# Tuning a minibinder against a Spirosoma SRPBCC domain-containing protein

Target, the Spirosoma SRPBCC domain-containing protein: MNSADFTTTLILDQSPDDVFEMINQVNRWWTENITGTFLHLKDEFTVAFSDIHVSTQQVIESIPGQKIVWLVTDSSLNHFANKQEWTGTTIHFDIALKGDKTQLQFTHIGLVPVLDCYQSCTQGWTHYIDKLFTTRLGNPALKQ

Starting binder: GEVEVDTNYSVTRNKETGKFILFIFFDLYDEDDGGDEYYFDGVYAFEDLESDDDEIIESIIDRAENEFKERFLRLIRERRQ

In silico complex, binder last:
């Protein structure tokens, strides 16, 4: 982990198993526009936020109630000159008990301030991760 | 219930064109006294902006918020039918 990698930490009322299960329901908290599967090791899924952001993640680590890691295998960040900035990076969910609560540490290794997408992508991650357990009517991506 | 809107945004300069890209992240929700809560979120992108002037950015955000409020109210109405 590089000290410049984007990270955010939540303290949640839900159990570690509940947090693990919710993260694995990617269509409920990130986007409904998903192709592929996201439950088991080596599963691969593509998310699309309209034509703004398309990326493909592969589950490379999954330890129930403790850890999930995705490898970004392809990306198109369509409003930036370097559309591939996510490709080759890894996304980490680290889950642990903290007293009678659960700590979720989210880290995107490779998402660093020098990237063109840093500001928008870190704001996007914060937006979705902070609302991991919020019930949603919809999650559309829109552009002008 | 009253519709509440939370907005967060970023403005980035496109290094190839010199123009600006605005990303808007927003949440809309209706917190009613009856305990029913509806939630809608989204992301909006505006590319090729000539300026990142605060007044221009604020105007774009206001228009986007109004559009999403209208969409949110339509979704709520559809769910209640």
């Amino acid at each position: 982990m590089n000290s410049a990698d984007f990270t955010t930490t939540l303290i949640l009322d839900q159990s570690p198993d509940d947090v693990f299960e919710m993260i694995n329901q990617v269509n409920r908290w990130w986007t409904e526009n998903i192709t592929g599967t996201f439950l088991h090791l080596k599963d691969e899924f593509t998310v699309a936020f309209s034509d703004i952001h398309v990326s493909t993640q592969q589950v490379i680590e999954s330890i129930p109630g403790q850890k999930i890691v995705w490898l970004v295998t392809d990306s198109s960040l369509n409003h930036f000159a370097n559309k591939q900035e996510w490709t080759g990076t890894t996304i980490h969910f680290d889950i642990a008990l903290k007293g009678d609560k659960t700590q979720l540490q989210f880290t995107h290794i490779g998402l660093v301030p020098v990237l063109d997408c840093y500001q928008s992508c870190t704001q996007g991650w914060t937006h979705y991760i902070d609302k991991l357990f919020t019930t949603r009517l919809g999650n559309p991506a829109l552009k002008q | 219930g009253e519709v509440e809107v939370d907005t967060n945004y970023s403005v980035t300069r496109n290094k190839e064109t010199g123009k600006f890209i605005l990303f808007i992240f927003f949440d809309l929700y209706d917190e009613d006294d009856g305990g029913d809560e509806y939630y809608f979120d989204g992301v909006y992108a505006f590319e090729d902006l000539e300026s990142d002037d605060d007044e221009i950015i604020e105007s774009i955000i206001d228009r986007a918020e109004n559009e999403f409020k209208e969409r949110f109210l339509r979704l709520i109405r559809e769910r209640r039918q």

All structures and effects on binding here are computed predictions rather than measurements.

## The first and third strands

First come binder swaps V11→T and Y38→M, probably indistinguishable in affinity from the parent, the best design so far. Position 11 only grazes target Q119 either way. M38 gives up the tyrosine's contact with target L137, which seems dispensable. The parent stays.

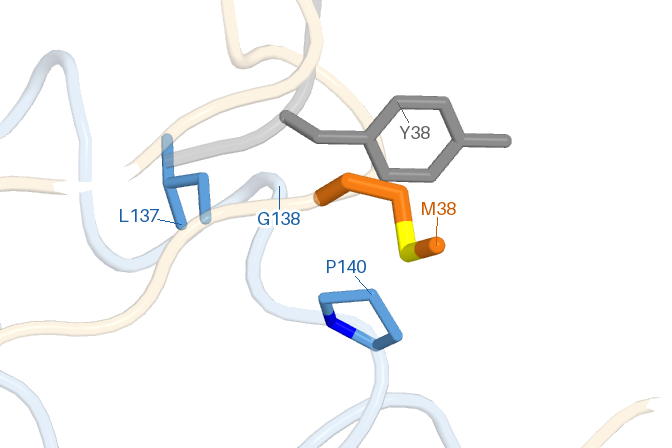
Y38→M near target L137, G138 and P140, with the old side chain gray, the new one orange and target residues blue. These views use one predicted model apiece and draw its polar contacts as dashes; some don't hold up in repeat predictions, and the text doesn't count them.

With N8→H and V11→Q, predicted affinity falls. Both first-strand positions remain marginal, near target Q123 and Q119 respectively. Binder I21 loses target F80, but the contacts offer little other explanation.

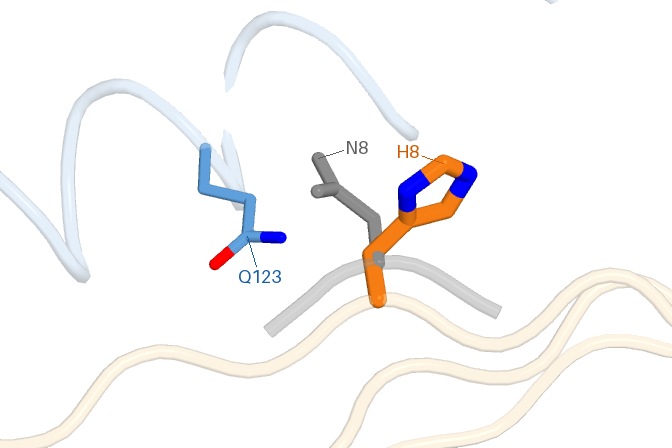
N8→H beside target Q123.

The binder with S10→K and E47→D should bind far less avidly than the parent, and the model cannot place it reliably. S10 lies against target Q119, with a backbone hydrogen bond to Q123, while E47 hydrogen-bonds to target H79. Lysine may crowd the first site, or the shorter aspartate may fall short at the second.

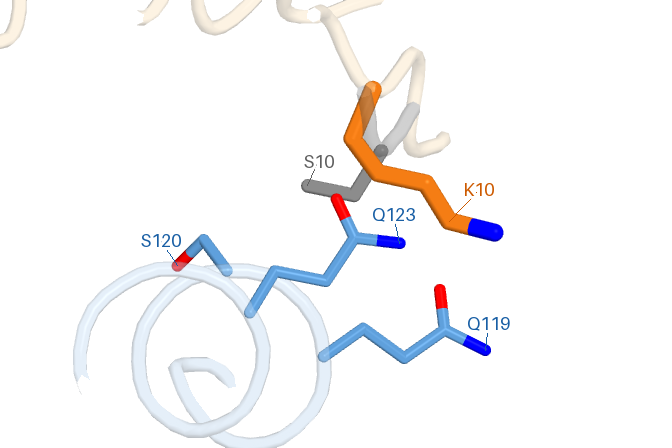
S10→K with target Q119, S120 and Q123.

For F40→L with Y44→F, predicted binding holds. Position 40 trades target G138 and P140 for L137, and position 44 lets go of target L142. Nearby backbone hydrogen bonds to L142 also vanish, so this third-strand pairing looks negotiable. Neither swap is kept.

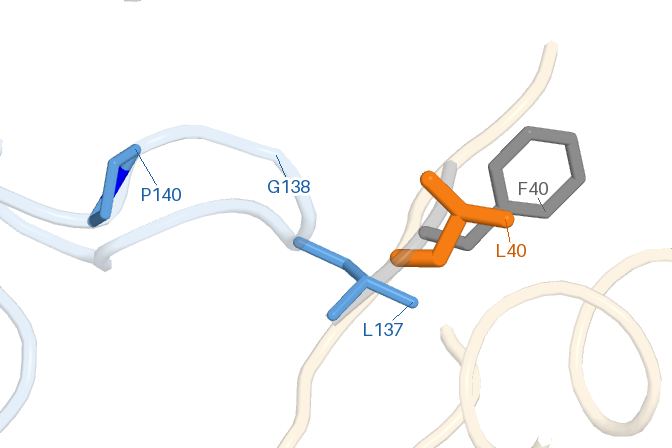
F40→L among target L137, G138 and P140.

## Around target H127

Next are F25→D and Y39→S, probably far looser than the parent, with no dependable binding mode. F25, on the second strand, covers target Q123, G124 and H127, while Y39 spans target K131 and T134 through R136. Both rings go at once, though putting a charge on the helix face that F25 covers seems especially costly.

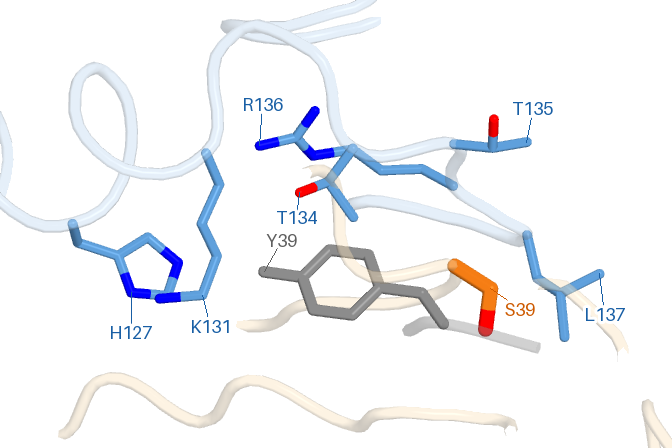
Y39→S, laid onto the parent's pose, with target H127, K131 and T134 through L137.

T12→Q and Y39→W lower the predicted affinity. Q12 keeps target F80 and adds hydrogen bonds to the target backbone at D116 and S120. W39 keeps the tyrosine's neighbors, but its backbone bond moves from target L137 to G138. The binder shifts and its D41 stops hydrogen-bonding to target H127, so the larger residues may fit at others' expense.

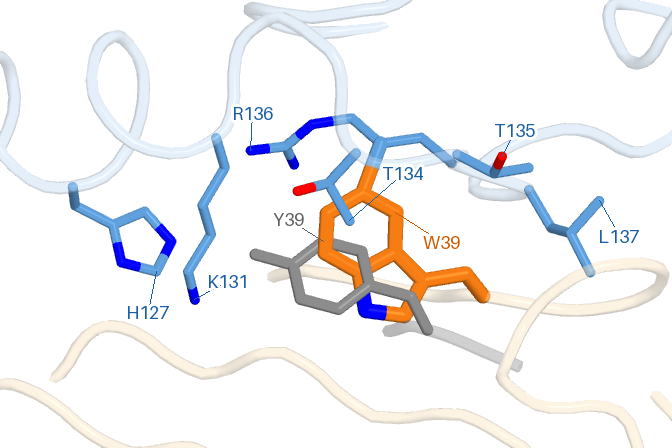
Y39→W near target K131 and T134 through L137.

A variant carrying F25→L and E67→R should bind less avidly than the parent. Leucine reaches only target H127, losing Q123 and G124, and helix position 67 makes no stable contact either way. A flat ring plausibly covers the exposed backbone at a helical glycine better than leucine does.

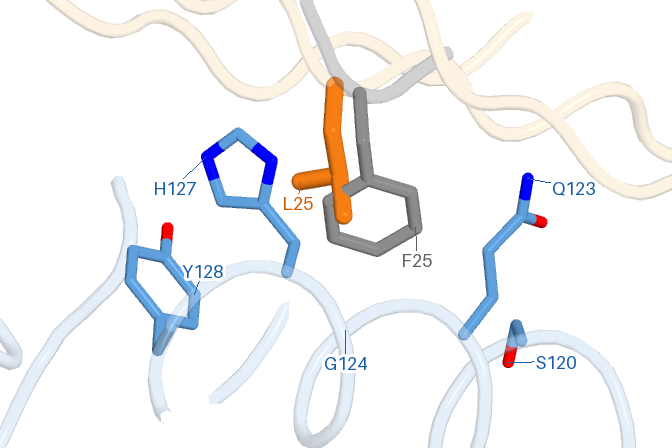
F25→L facing target Q123, G124 and H127.

For D6→N with N8→D, predicted binding improves. N6 merely brushes target H127, but D8 now rests against target Q123 and hydrogen-bonds to H127, suggesting that a short acceptor suits this spot. The binder also resettles, bringing its V43 against target F49 and I52. Both swaps carry forward into the new parent.

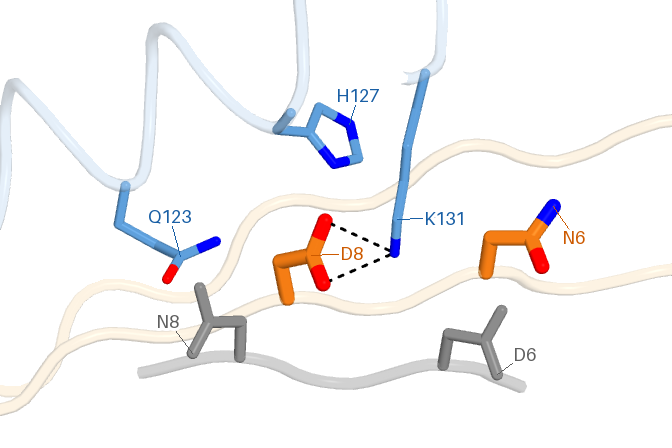
N8→D and D6→N near target Q123, H127 and K131.

## The patch around target F80 and I52

Now Y9→L and T12→F, probably far looser than the parent. Position 9 stays peripheral to target Q123. F12 presses against target F80, which threonine only skims in this parent, but the binder moves: its F23 loses F80 and its D8 loses the bond to target H127. The new ring may be displacing a more useful one.

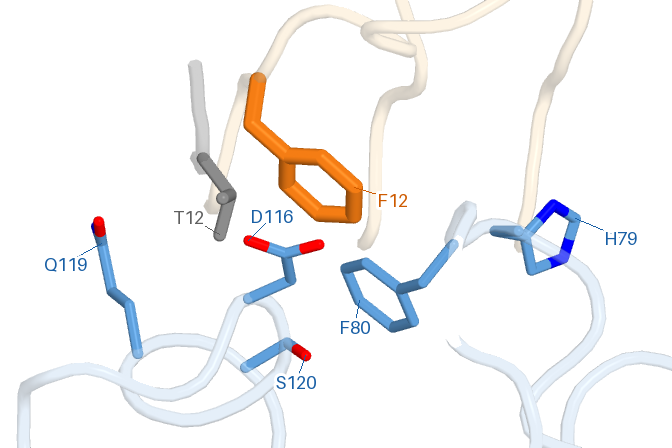
T12→F with target H79, F80, D116, Q119 and S120.

When Y9→L is paired with F23→L, predicted affinity falls sharply. F23 nestles among target I52, H79, F80 and S120, a site that leucine hardly reaches. L9 gains a backbone hydrogen bond to target Q123, but D8 loses its hold as the binder shifts. An underfilled pocket is plausible, although Y9→L, shared with the previous variant, could also be responsible.

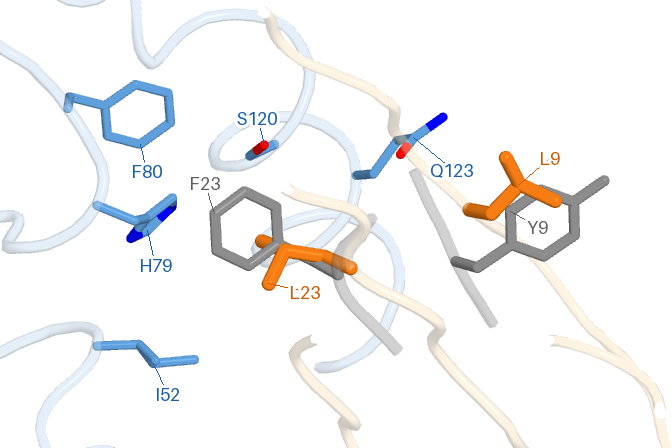
F23→L and Y9→L with target I52, H79, F80, S120 and Q123.

The binder with Y39→T and V43→I should bind more avidly than the parent. By now Y39 only brushes target R136, as does threonine. I43 keeps target F49 and I52, and its extra carbon may fill that hydrophobic patch better. Both residues are β-branched, which suits a strand, and both are kept.

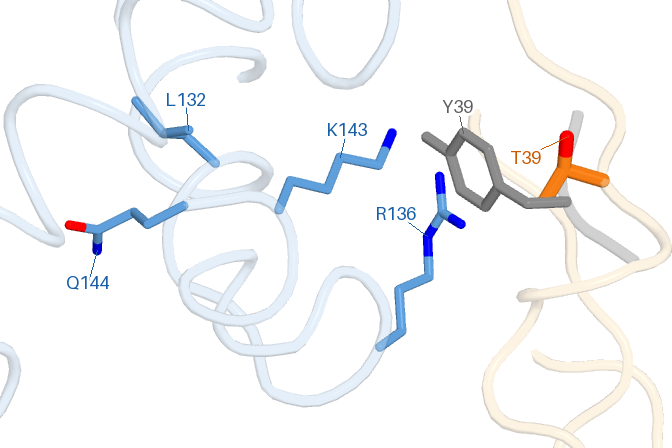
Y39→T with target L132, R136, K143 and Q144.

For F25→W, I43→V and E47→K together, predicted binding worsens. Tryptophan extends the ring's reach to target S120 and Y128, valine keeps target F49 and I52, and lysine loses the hydrogen bond to target H79. The binder shifts, and its D41 no longer pairs with target K131. Wider coverage does not guarantee a better fit, though no single swap can be blamed.

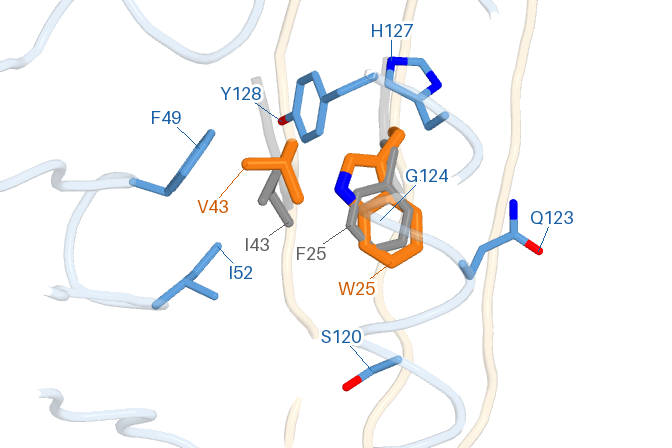
F25→W and I43→V with target F49, I52, S120, Q123, G124, H127 and Y128.

## Against target S120 and Q123

Next up are N6→L, S10→R and F25→L, probably far looser than the parent and without a trustworthy modelled placement. N6 is marginal, but S10 sits close against target S120 and Q123, and F25 covers the adjoining helix surface. As with lysine earlier, a long, charged residue at 10 may lack room, here compounded by losing the ring.

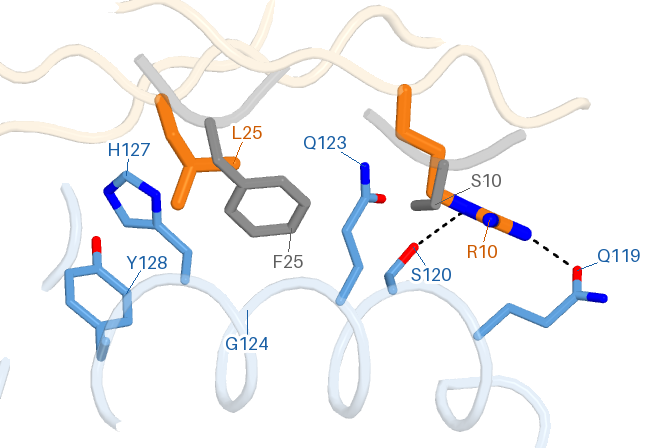
F25→L and S10→R along target Q119, S120, Q123, G124, H127 and Y128.

Y9→H, S10→A and D33→A raise the predicted affinity. H9 remains at the fringe of target Q123, and loop position 33 stays clear of the target. A10 keeps serine's contacts with target S120 and Q123, perhaps fitting as well without a hydroxyl to bury. Binder T39 also settles against target R136. The source of the gain is unclear, and all three swaps carry forward.

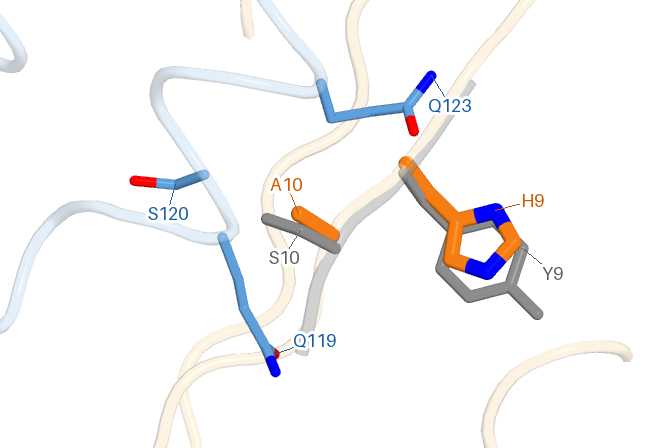
S10→A and Y9→H beside target Q119, S120 and Q123.

## Near target D116, K131 and R136

A variant with T12→D and D27→G should bind far less avidly than the parent. D12 keeps target F80 and adds hydrogen bonds to S120. Glycine, however, erases the salt bridges from D27 to target K131 and R136, and may loosen the second strand. Binder D36 also loses its pairing with target R28.

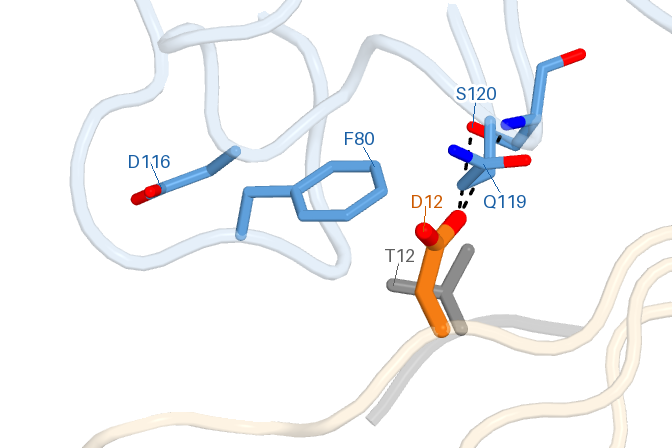
T12→D with target F80, D116, Q119 and S120.

For T12→D with L75→K, predicted binding worsens greatly. D12 again forms hydrogen bonds, here to target Q119 and S120, while helix position 75 stays off the interface. Binder D27 loses its salt bridge to target K131. A carboxylate beside target F80 and near acidic D116 may cost more than its bonds repay, though lysine could also disturb the binder's fold.

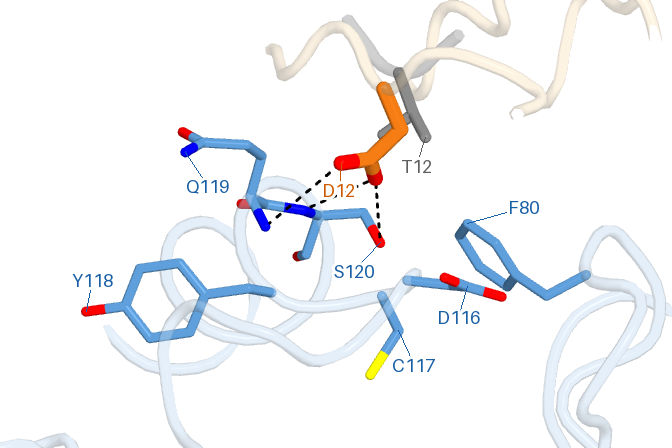
T12→D with target F80 and D116 through S120.

Then F26→W and D27→G, probably far looser than the parent. Either ring at 26 only grazes target H127. Glycine again removes the salt bridges to target K131 and R136, and the binder shifts. Both D27→G variants fare badly, which points toward the aspartate mattering, though neither isolates it.

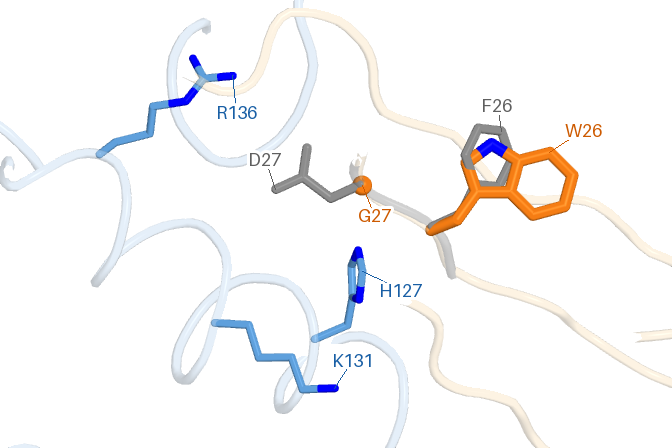
D27→G and F26→W near target H127, K131 and R136.

With E31→L and L75→K, predicted affinity falls. Loop position 31 goes from skimming target L142 to skimming R136, and position 75 still makes no lasting contact. Yet binder D27, Y29 and T39 all lose interactions with R136, so the cost may arise indirectly. The parent stays.

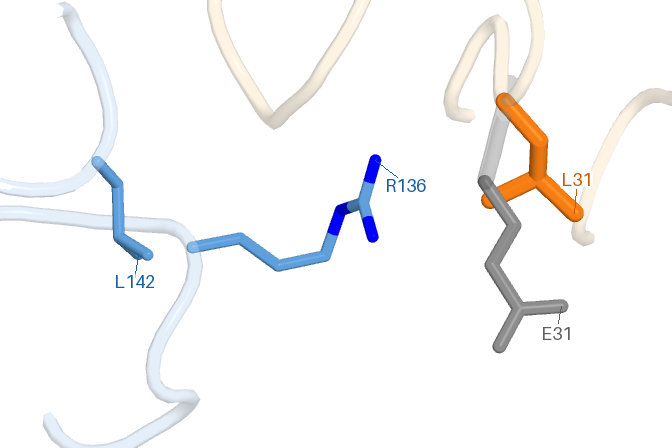
E31→L near target R136 and L142.

## The whole interface

The best design combines D6→N, N8→D, Y9→H, S10→A, D33→A, Y39→T and V43→I. It is predicted to bind far better than the start, with a confidently modelled interface.

Final binder: GEVEVNTDHAVTRNKETGKFILFIFFDLYDEDAGGDEYTFDGIYAFEDLESDDDEIIESIIDRAENEFKERFLRLIRERRQ

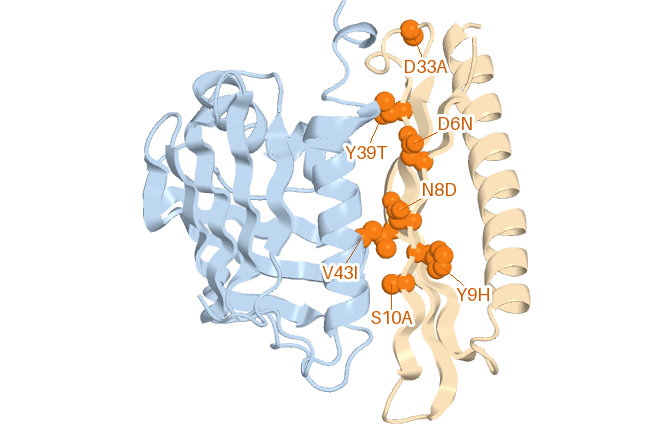
The final complex, with the target pale blue, the binder pale orange and side chains that differ from the start as orange spheres.

Since the swaps all come in groups, each preference is an inference. The predictions favor a hydrophobic center on the binder's sheet: phenylalanine at 23 among target I52, H79, F80 and S120, phenylalanine at 25 across target Q123, G124 and H127, and isoleucine at 43 against target F49 and I52. On the first strand, they favor a small residue at 10, threonine at 12 beside target F80, and aspartate at 8 to hydrogen-bond with target Q123 and H127.

Around that center, they favor complementary charges: binder D27 with target K131 and R136, D41 with target K131, D36 with target R28, and K15 with target D116. Binder E47 is worth keeping against target H79.

The swaps to avoid are long, basic residues at 10, bulky or acidic ones at 12, glycine at 27, and shrinking either central ring or enlarging the one at 25. Added hydrogen bonds or broader contact often accompany weaker predicted binding here, especially when existing interactions are lost in exchange.